The target was the bacterial flagellar hook-associated protein FlgK.

Target sequence: MISSVNSTVSALQAYKTQMAVTSNNVANVNTEGFKKSKASLKEGNNGEVQVDVNRVNTPGHRYQELEDDKLVTKETSNVDLAEEFPQMMTTQHAYEANMKVLQAHDQILGTTLDILG

Starting antibody Fv, numbered sequentially along each chain: VH: DVQLQESGPSLVKPSQTLSLTCSVTGDSLTGLDWSWIRKFPGNRLEYMGFVSFTGNTNYNPSLKSRISITRDTSKNQYYLDLNSVTTEDTATYYCANLLLDYWGQGTLVTVSA VL: DIVLTQSPATLSVTPGNSVSLSCRASQSISNYLHWYQQKSHESPRLLIKYAKTLESGIPSRFSGSGSGTDFTLSINSVETEDFGMYFCQQVYTPPSTFGGGTKLEIK

Here is the predicted structure of the unmutated complex.
Amino acid sequence: MISSVNSTVSALQAYKTQMAVTSNNVANVNTEGFKKSKASLKEGNNGEVQVDVNRVNTPGHRYQELEDDKLVTKETSNVDLAEEFPQMMTTQHAYEANMKVLQAHDQILGTTLDILG
Amino acid sequence: DVQLQESGPSLVKPSQTLSLTCSVTGDSLTGLDWSWIRKFPGNRLEYMGFVSFTGNTNYNPSLKSRISITRDTSKNQYYLDLNSVTTEDTATYYCANLLLDYWGQGTLVTVSA
Amino acid sequence: DIVLTQSPATLSVTPGNSVSLSCRASQSISNYLHWYQQKSHESPRLLIKYAKTLESGIPSRFSGSGSGTDFTLSINSVETEDFGMYFCQQVYTPPSTFGGGTKLEIK
């Protein structure tokens, strides 16, 4: 019971991090030169979920624009919305499923974990 | 059980700002990111945008820079501001979680002189 | 923006018969399509997620099929409580978009 709750809490924390990374990528899709981050989930030694966040340095598309009567080379973000948005949906579903499990246990434990913190 | 309730004016004059509040009660832990959707006369649905639990936003480009979605986590409330409204903004406005499996009841806002 | 085209606009059916509702996307959206039901004076209700996955609490007479650009919502043996509007939604790329809806009405 308690170890199952701990695995669920670690999964929720990992999905929350993944949501934050993905929503930040989406928010910056139009930010010049922005480099996205990727949250990768892996299983730890005790069955907990761990998350690694890494910057992805793949270049965006380059283009030219007039600024102060000079051509300036600019770069789009490297965010691909067709990659980010579906992952955001699937991560949110995983979060809700695990939260429902934790809420079922909450009636027994009498506490609500501060996951939104 | 998560419950969402929209509140705000039912009548707004053209050129004014439409401001709505979504109050979330019950269990807010199942929804991290929150959306606003509107339904026009004629049954057309439009996804307006979302705000993340970290404050990041994504807005439908059709609303250009007229839209602002914000949150107040201390009140469990989410807000929609839509500036410079016209009669074409007359619609029923819904708040919902990102996945749209929890919806408010909707509130009709009429934009009329 | 990805355009979702639903057909037919209106479908009249006698309870007990089966129906299929079409949703077509202007480009491939893989399986990132959801189906919703909206009855008069109610908020939309999620029926099917990711083209084929039945949402918890939705009767098994509802099913979804398709991928890519062509999607179908099927209702086997329509019941009187099923009448109302049906919408598809793509969640493949922002902005998320909805189809124009199909009204299911009693014949």
């Amino acid at each position: 019971m308690i170890s199952s709750v701990n695995s669920t809490v670690s999964a929720l924390q990992a999905y929350k991090t993944q949501m934050a990374v993905t929503s930040n990528n989406v928010a910056n899709v139009n930010t010049e030169g922005f480099k996205k981050s990727k949250a990768s989930l892996k299983e730890g030694n005790n069955g907990e979920v761990q998350v690694d966040v890494n910057r992805v340095n793949t270049p965006g598309h380059r283009y030219q624009e007039l600024e102060d009567d000079k051509l300036v080379t600019k770069e789009t973000s490297n965010v691909d919305l067709a990659e980010e948005f579906p992952q955001m949906m699937t991560t949110q579903h995983a979060y809700e499923a695990n939260m429902k499990v934790l809420q079922a246990h909450d009636q027994i434990l009498g506490t609500t974990l501060d996951i939104l913190g | 059980d998560v419950q969402l309730q929209e509140s705000g004016p039912s009548l707004v004059k053209p050129s004014q700002t439409l401001s709505l509040t979504c109050s979330v009660t019950g269990d807010s832990l199942t929804g991290l990111d929150w959306s606003w959707i509107r339904k026009f006369p004629g049954n057309r649905l439009e996804y307006m945008g979302f705000v993340s639990f970290t404050g990041n936003t994504n807005y439908n480009p059709s609303l250009k820079s007229r839209i602002s979605i914000t949150r107040d986590t201390s009140k469990n409330q989410y807000y929609l501001d839509l500036n410079s409204v016209t009669t074409e903004d007359t619609a029923t406005y819904y708040c919902a979680n990102l996945l749209l499996d929890y919806w408010g009841q909707g509130t009709l806002v009429t934009v009329s002189a | 923006d990805i355009v979702l085209t639903q057909s037919p606009a209106t479908l009249s059916v006698t309870p007990g018969n089966s129906v299929s509702l079409s949703c077509r996307a202007s480009q491939s959206i893989s399986n990132y399509l959801h189906w919703y039901q909206q009855k008069s004076h109610e908020s939309p209700r999620l029926l099917i997620k990711y083209a084929k996955t039945l949402e918890s609490g939705i009767p098994s007479r509802f099913s979804g099929s398709g991928s890519g650009t062509d999607f179908t919502l099927s209702i086997n043996s329509v019941e009187t409580e099923d009448f109302g509007m049906y919408f598809c939604q793509q969640v493949y790329t922002p902005p998320s978009t909805f189809g124009g809806g199909t009204k299911l009405e009693i014949k």

All structures and effects on binding described here were computed, and none has been tested experimentally.

## Candidate 1: VL position 49

Changing VL lysine 49 to glutamate made the Fv bind no differently in the prediction. The framework lysine had rested against FlgK His93, and the glutamate hydrogen-bonded to that histidine instead. Meanwhile, VL Tyr50 lost its hydrogen bond to the target's Met89 backbone and its contact with Thr90, while VH Asp33 reached FlgK Met19. These gains and losses may have cancelled out, and the starting Fv remained the working design.

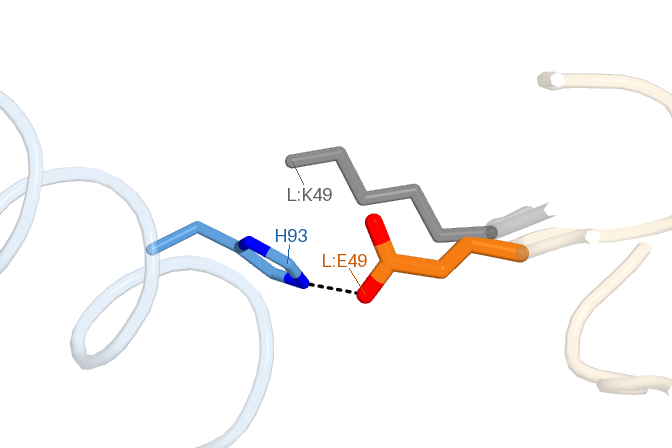
VL lysine 49 to glutamate beside FlgK His93, with the old side chain in gray, the new one in orange and target residues in blue. The close-ups each come from a single predicted structure, whose polar contacts are dashed; some don't hold up in repeat predictions, and the text doesn't count them.

## Candidate 2: VH position 53

The change of VH phenylalanine 53 to glutamate appeared severely detrimental to predicted binding. In CDR-H2, the phenylalanine had lain across FlgK Lys16, Met19 and Ala20, whereas the variant could not be placed reliably on the target. This patch probably needs a broad hydrophobic partner, which a carboxylate cannot supply even with a lysine nearby. Phenylalanine was retained.

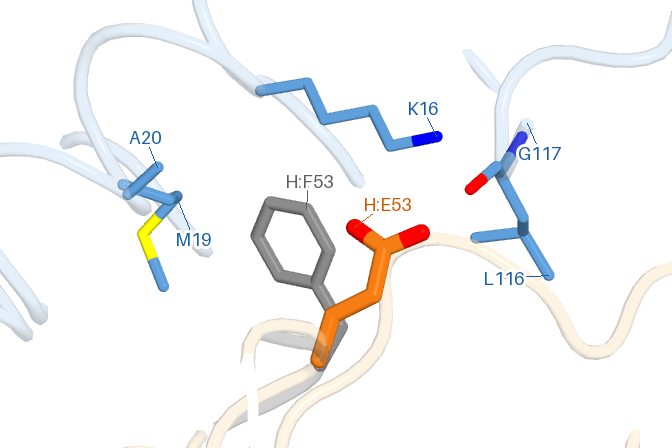
VH phenylalanine 53 to glutamate, overlaid on the earlier pose, with FlgK Lys16, Met19 and Ala20.

## Candidate 3: VH position 32

Once VH leucine 32 was changed to isoleucine, the modelled interaction weakened. The CDR-H1 leucine had contacted FlgK Tyr95. Isoleucine did so too and also reached Lys16 and Met19, while VH Asp33 met the target's Gln92. These added contacts did not explain the decline, although branching closer to the backbone might have suited the loop less well. Leucine stayed.

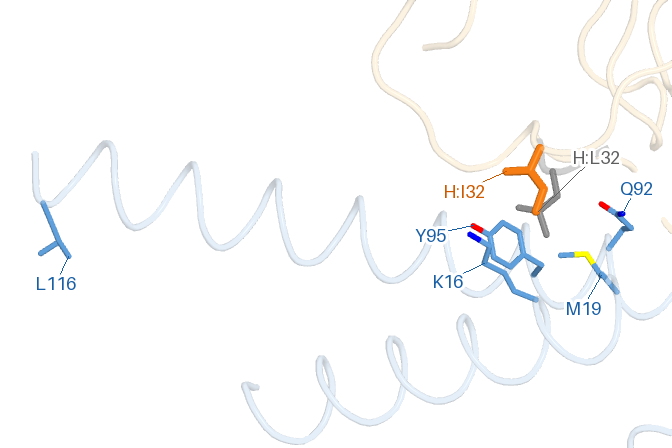
VH leucine 32 to isoleucine among FlgK Lys16, Met19, Gln92 and Tyr95.

## Candidate 4: VL position 32

Carrying the change of VL tyrosine 32 to phenylalanine, the Fv was predicted to bind better than the working design. The CDR-L1 ring kept its contact with FlgK Pro86 and now also met Thr90, and VH Asn56 gained a hydrogen bond to the target's Ser23. Removing the hydroxyl may have let the ring settle more comfortably against the nonpolar parts of the proline and threonine. This candidate became the working design.

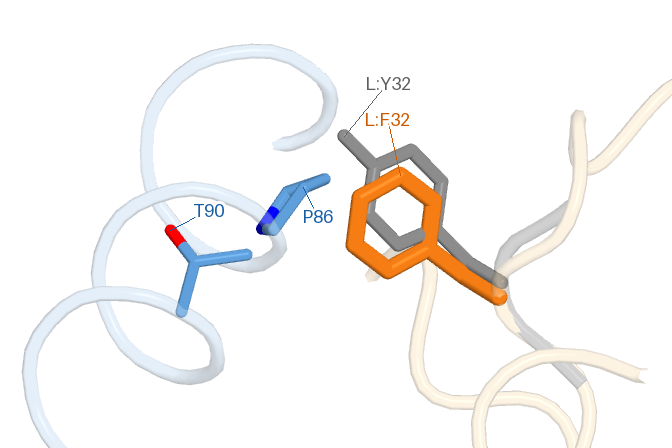
VL tyrosine 32 to phenylalanine beside FlgK Pro86 and Thr90.

## Candidate 5: VL position 92

Changing VL tyrosine 92 to phenylalanine produced much weaker predicted binding. The CDR-L3 tyrosine had leaned against FlgK Ala82 and Pro86, and without its hydroxyl no dependable binding arrangement emerged. That hydroxyl had shown no hydrogen bond to the target, so the contacts left the loss unexplained. The same substitution had thus given opposite results at two VL sites bordering the same target proline. Tyr92 was kept.

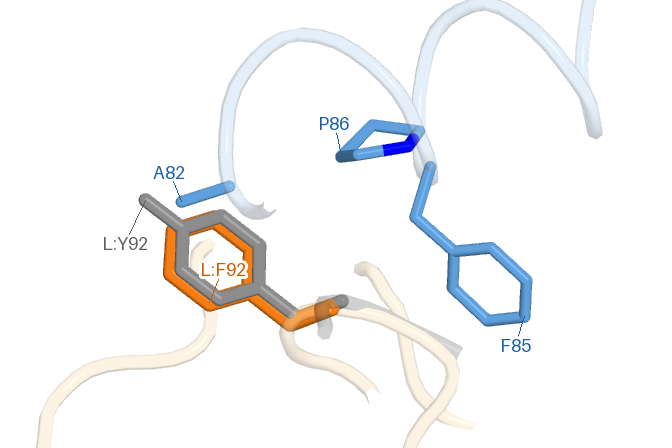
VL tyrosine 92 to phenylalanine, overlaid on the earlier pose, with FlgK Ala82, Phe85 and Pro86.

## Candidate 6: VL position 32

Changing VL phenylalanine 32 to asparagine made the Fv bind worse in the model. Asparagine still touched FlgK Pro86 but no longer reached Thr90. VL Tyr50 lost its hold on the target's Met89 backbone and Thr90, and VL Tyr92 lost Pro86, although VH Asp33 gained FlgK Met19. The small polar amide was probably a poorer partner for this surface than a wholly nonpolar ring. Phenylalanine remained.

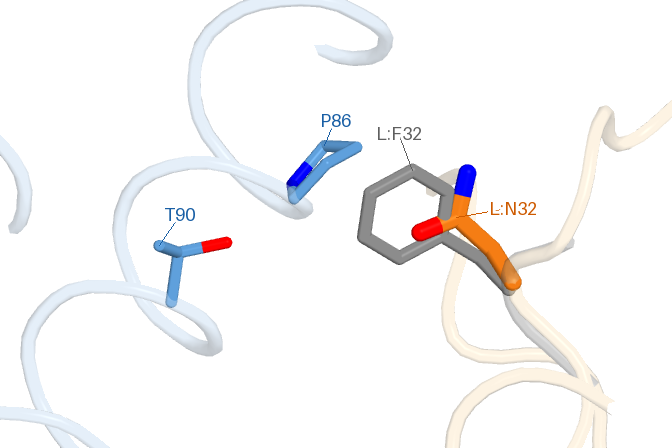
VL phenylalanine 32 to asparagine near FlgK Pro86 and Thr90.

## Candidate 7: VH position 102 and VL positions 50, 93 and 94

Together, VH tyrosine 102 to glutamine, VL tyrosine 50 to tryptophan, VL threonine 93 to histidine and VL proline 94 to isoleucine appeared highly detrimental to predicted binding. VL Tyr50 had hydrogen-bonded to the FlgK Met89 backbone and contacted Thr90, and VL Pro94 had rested against the target's Leu81 and Phe85. The other two residues had only grazed the target. Tryptophan might have crowded the helix, but the variant yielded no trustworthy complex and no single change could be blamed. None was adopted.

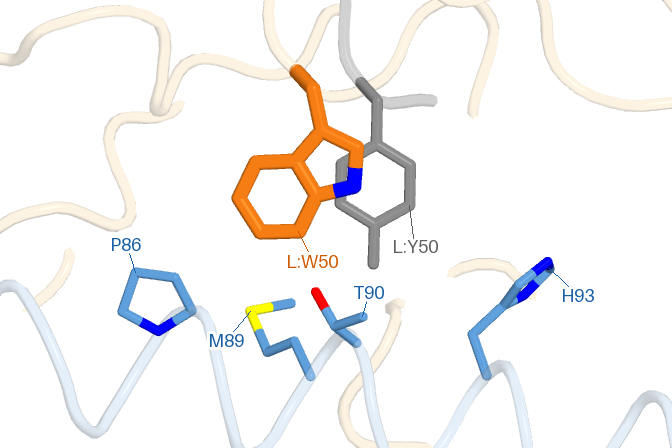
VL tyrosine 50 to tryptophan with FlgK Pro86, Met89, Thr90 and His93.

## Candidate 8: VH position 33

Once VH aspartate 33 was changed to alanine, the computed interaction strengthened. Aspartate had pressed against FlgK Gln92, which alanine only brushed. The backbones of VH Thr30 and Leu32 now hydrogen-bonded to that glutamine, and VH Phe50 met the target's Phe85, although VH Leu99 lost contact with FlgK Glu96. Removing a charged group that lacked a salt bridge to the target may have let the CDR-H1 backbone engage the glutamine's amide. Alanine entered the working design.

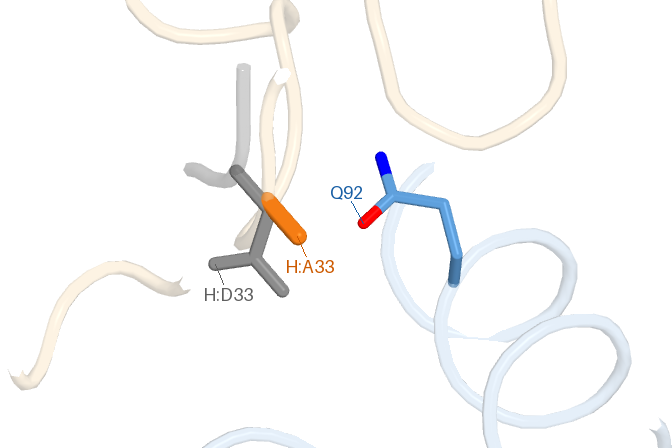
VH aspartate 33 to alanine beside FlgK Gln92.

## Candidate 9: VH positions 32 and 101 and VL positions 32 and 93

Carrying VH leucine 32 to isoleucine, VH aspartate 101 to arginine, VL phenylalanine 32 to serine and VL threonine 93 to phenylalanine, the Fv was expected to bind worse than the working design. VH Arg101 replaced a like-charge pairing with FlgK Glu96 by a salt bridge and hydrogen-bonded to His93, while VL Phe93 settled against the target's Leu81. However, the backbone hydrogen bonds from VH positions 30 and 32 to FlgK Gln92 disappeared, VH Phe50 lost the target's Phe85, and VL Ser32 scarcely reached its Pro86. These losses may have outweighed the better charge pairing, which was never examined alone. The whole set was discarded.

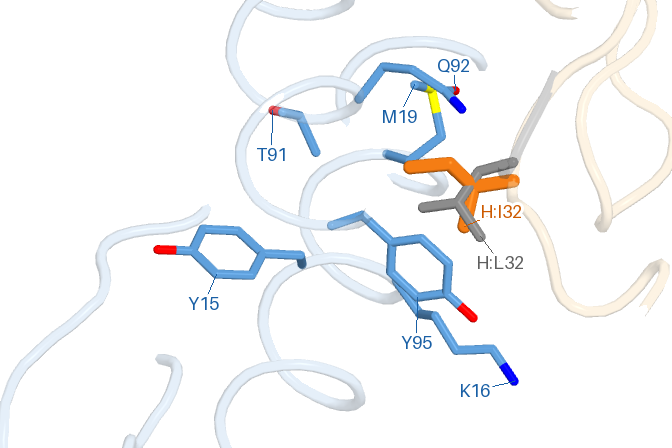
VH leucine 32 to isoleucine among FlgK Lys16, Met19, Gln92 and Tyr95.

## Candidate 10: VH position 31

Changing VH glycine 31 to glutamine produced tighter predicted binding. Glycine had only skimmed FlgK Gln92 and Tyr95, whereas glutamine extended from CDR-H1 to hydrogen-bond with Glu96. VH Asn97 gave up its own bond to that glutamate, and VL Lys49 and Val91 lost contact with the target's His93 and Met89, respectively. The long neutral amide was plausibly a better-placed donor for the carboxylate, and it was carried forward.

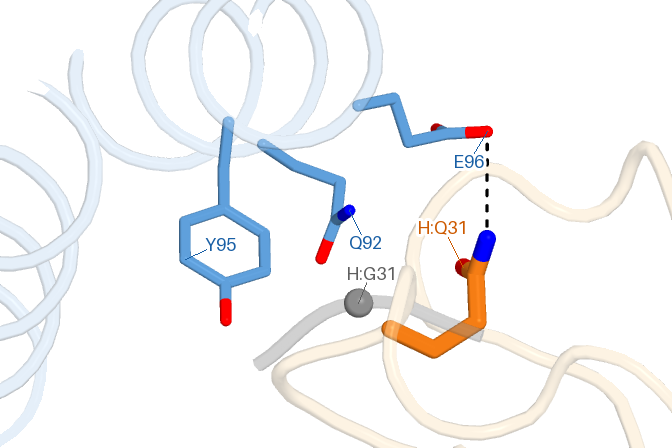
VH glycine 31 to glutamine with FlgK Gln92, Tyr95 and Glu96.

## Candidate 11: VH position 53

Changing VH phenylalanine 53 to tryptophan made little difference to predicted binding. Tryptophan kept the contacts with FlgK Lys16 and Met19, lost Ala20 and added a hydrogen bond to the Lys16 backbone. VL Ser96 also met the target's Phe85. Taken with the glutamate result, this suggested that an aromatic face mattered more here than the particular ring. The working design kept phenylalanine.

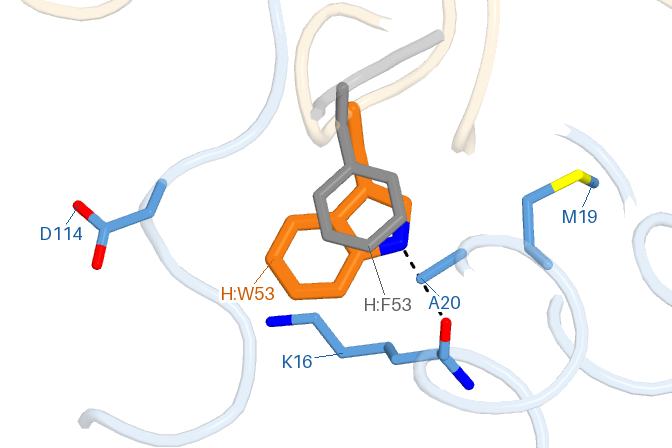
VH phenylalanine 53 to tryptophan against FlgK Lys16, Met19 and Ala20.

## Candidate 12: VH position 31

The change of VH glutamine 31 to serine appeared detrimental to modelled binding. Serine lost the hydrogen bond to FlgK Glu96 and made only glancing contact with Gln92. VH Ser52 also lost a hydrogen bond to the target's Ser23, while VH Leu98 and VL Ser96 gained contacts with FlgK Gln92 and Phe85, respectively. Like glycine, serine was probably too short to reach the glutamate, so glutamine stayed.

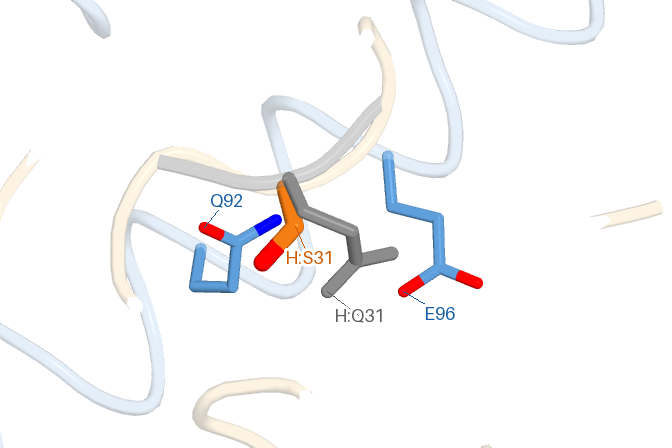
VH glutamine 31 to serine near FlgK Gln92 and Glu96.

## Candidate 13: VH position 58 and VL positions 32, 94 and 96

Once VH asparagine 58 to tyrosine, VL phenylalanine 32 to tyrosine, VL proline 94 to leucine and VL serine 96 to threonine were introduced together, the predicted interaction strengthened. VH Tyr58 kept its predecessor's contact with FlgK Val26, and the restored VL Tyr32 stayed against the target's Pro86. VL Leu94 added FlgK Val26 to proline's partners, Leu81 and Phe85, and VL Thr96 sat against Phe85 where serine had merely brushed it.

Nearby, VL Val91 gained the target's Phe85 and Met89, and VL Thr93 hydrogen-bonded to its Ala82 backbone. VH Phe50 and Leu98 lost FlgK Phe85 and Met89, respectively. Fuller coverage of this hydrophobic patch offered a plausible explanation, though no individual change could be credited. All four passed into the working design.

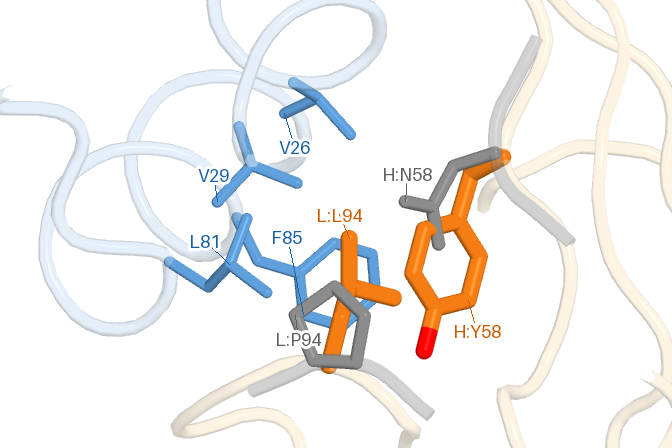
VL proline 94 to leucine and VH asparagine 58 to tyrosine with FlgK Val26, Leu81 and Phe85.

## Candidate 14: VL position 32

Carrying the change of VL tyrosine 32 to asparagine, the Fv was predicted to bind much like the working design. Tyrosine had contacted FlgK Pro86, whereas asparagine had no persistent partner on the target. That contact therefore seemed dispensable in this background. Both residues had earlier fared worse than phenylalanine, so the previous benefit may have depended on a ring without a polar group. Tyrosine was retained.

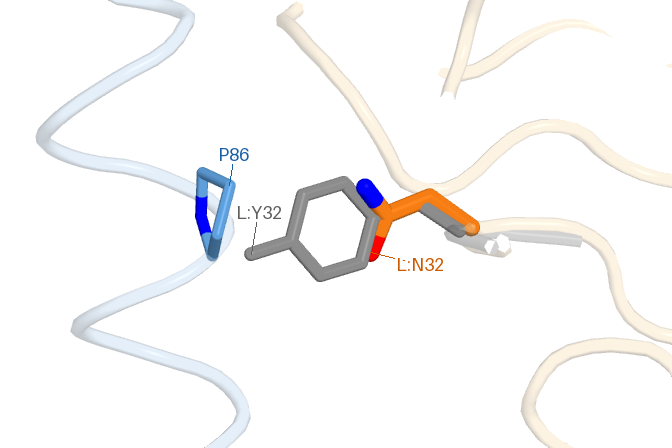
VL tyrosine 32 to asparagine near FlgK Pro86.

## Candidate 15: VH position 102

Changing VH tyrosine 102 to histidine left predicted binding essentially unaltered. Neither side chain made lasting contact with FlgK, suggesting that this end of CDR-H3 lay outside the effective interface. The working design was unchanged.

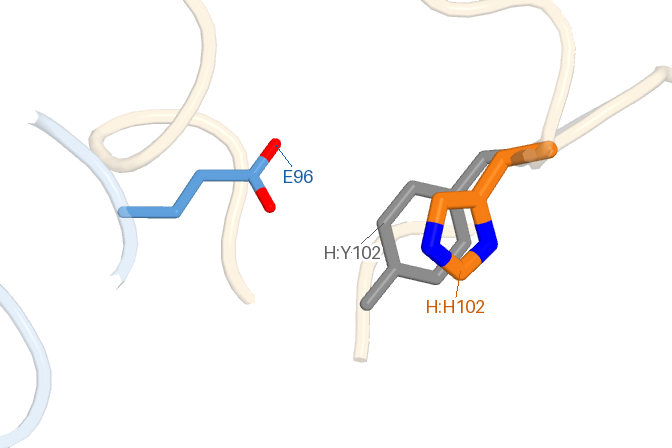
VH tyrosine 102 to histidine, shown with FlgK Glu96.

## The resulting design

Candidate 13 was the best overall, with a confidently modelled interface and far better predicted binding than the starting Fv. It carried VH Gln31, Ala33 and Tyr58 and VL Leu94 and Thr96, with VL position 32 back at its original tyrosine.

Final sequence: VH: DVQLQESGPSLVKPSQTLSLTCSVTGDSLTQLAWSWIRKFPGNRLEYMGFVSFTGNTYYNPSLKSRISITRDTSKNQYYLDLNSVTTEDTATYYCANLLLDYWGQGTLVTVSA VL: DIVLTQSPATLSVTPGNSVSLSCRASQSISNYLHWYQQKSHESPRLLIKYAKTLESGIPSRFSGSGSGTDFTLSINSVETEDFGMYFCQQVYTLPTTFGGGTKLEIK

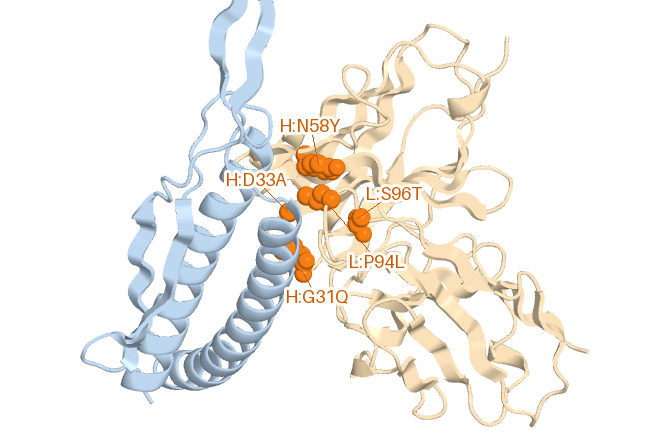
The final complex, with FlgK in pale blue, the Fv in pale orange and side chains differing from the start as orange spheres.

The predictions favored hydrophobic coverage of FlgK's helical surface. An aromatic residue at VH 53 suited the target's Lys16, Met19 and Ala20, with leucine at VH 32 beside its Tyr95. VH Tyr58 and VL Leu94 and Thr96, supported only as a group, covered FlgK Val26, Leu81 and Phe85. VH Phe50, Leu98 and Leu99, never varied, lay against the target's Met88 and Met89. Among polar interactions, the models favored a long hydrogen-bond donor at VH 31 for FlgK Glu96, and a small uncharged residue at VH 33 that appeared to leave the loop backbone free to bond with FlgK Gln92.

The predictions argued against glutamate at VH 53, isoleucine at VH 32, short side chains at VH 31 and removal of the VL Tyr92 hydroxyl. At VL 32, phenylalanine led in single comparisons, although the best design carried tyrosine. Added contacts, even a salt bridge, did not by themselves ensure better predicted binding.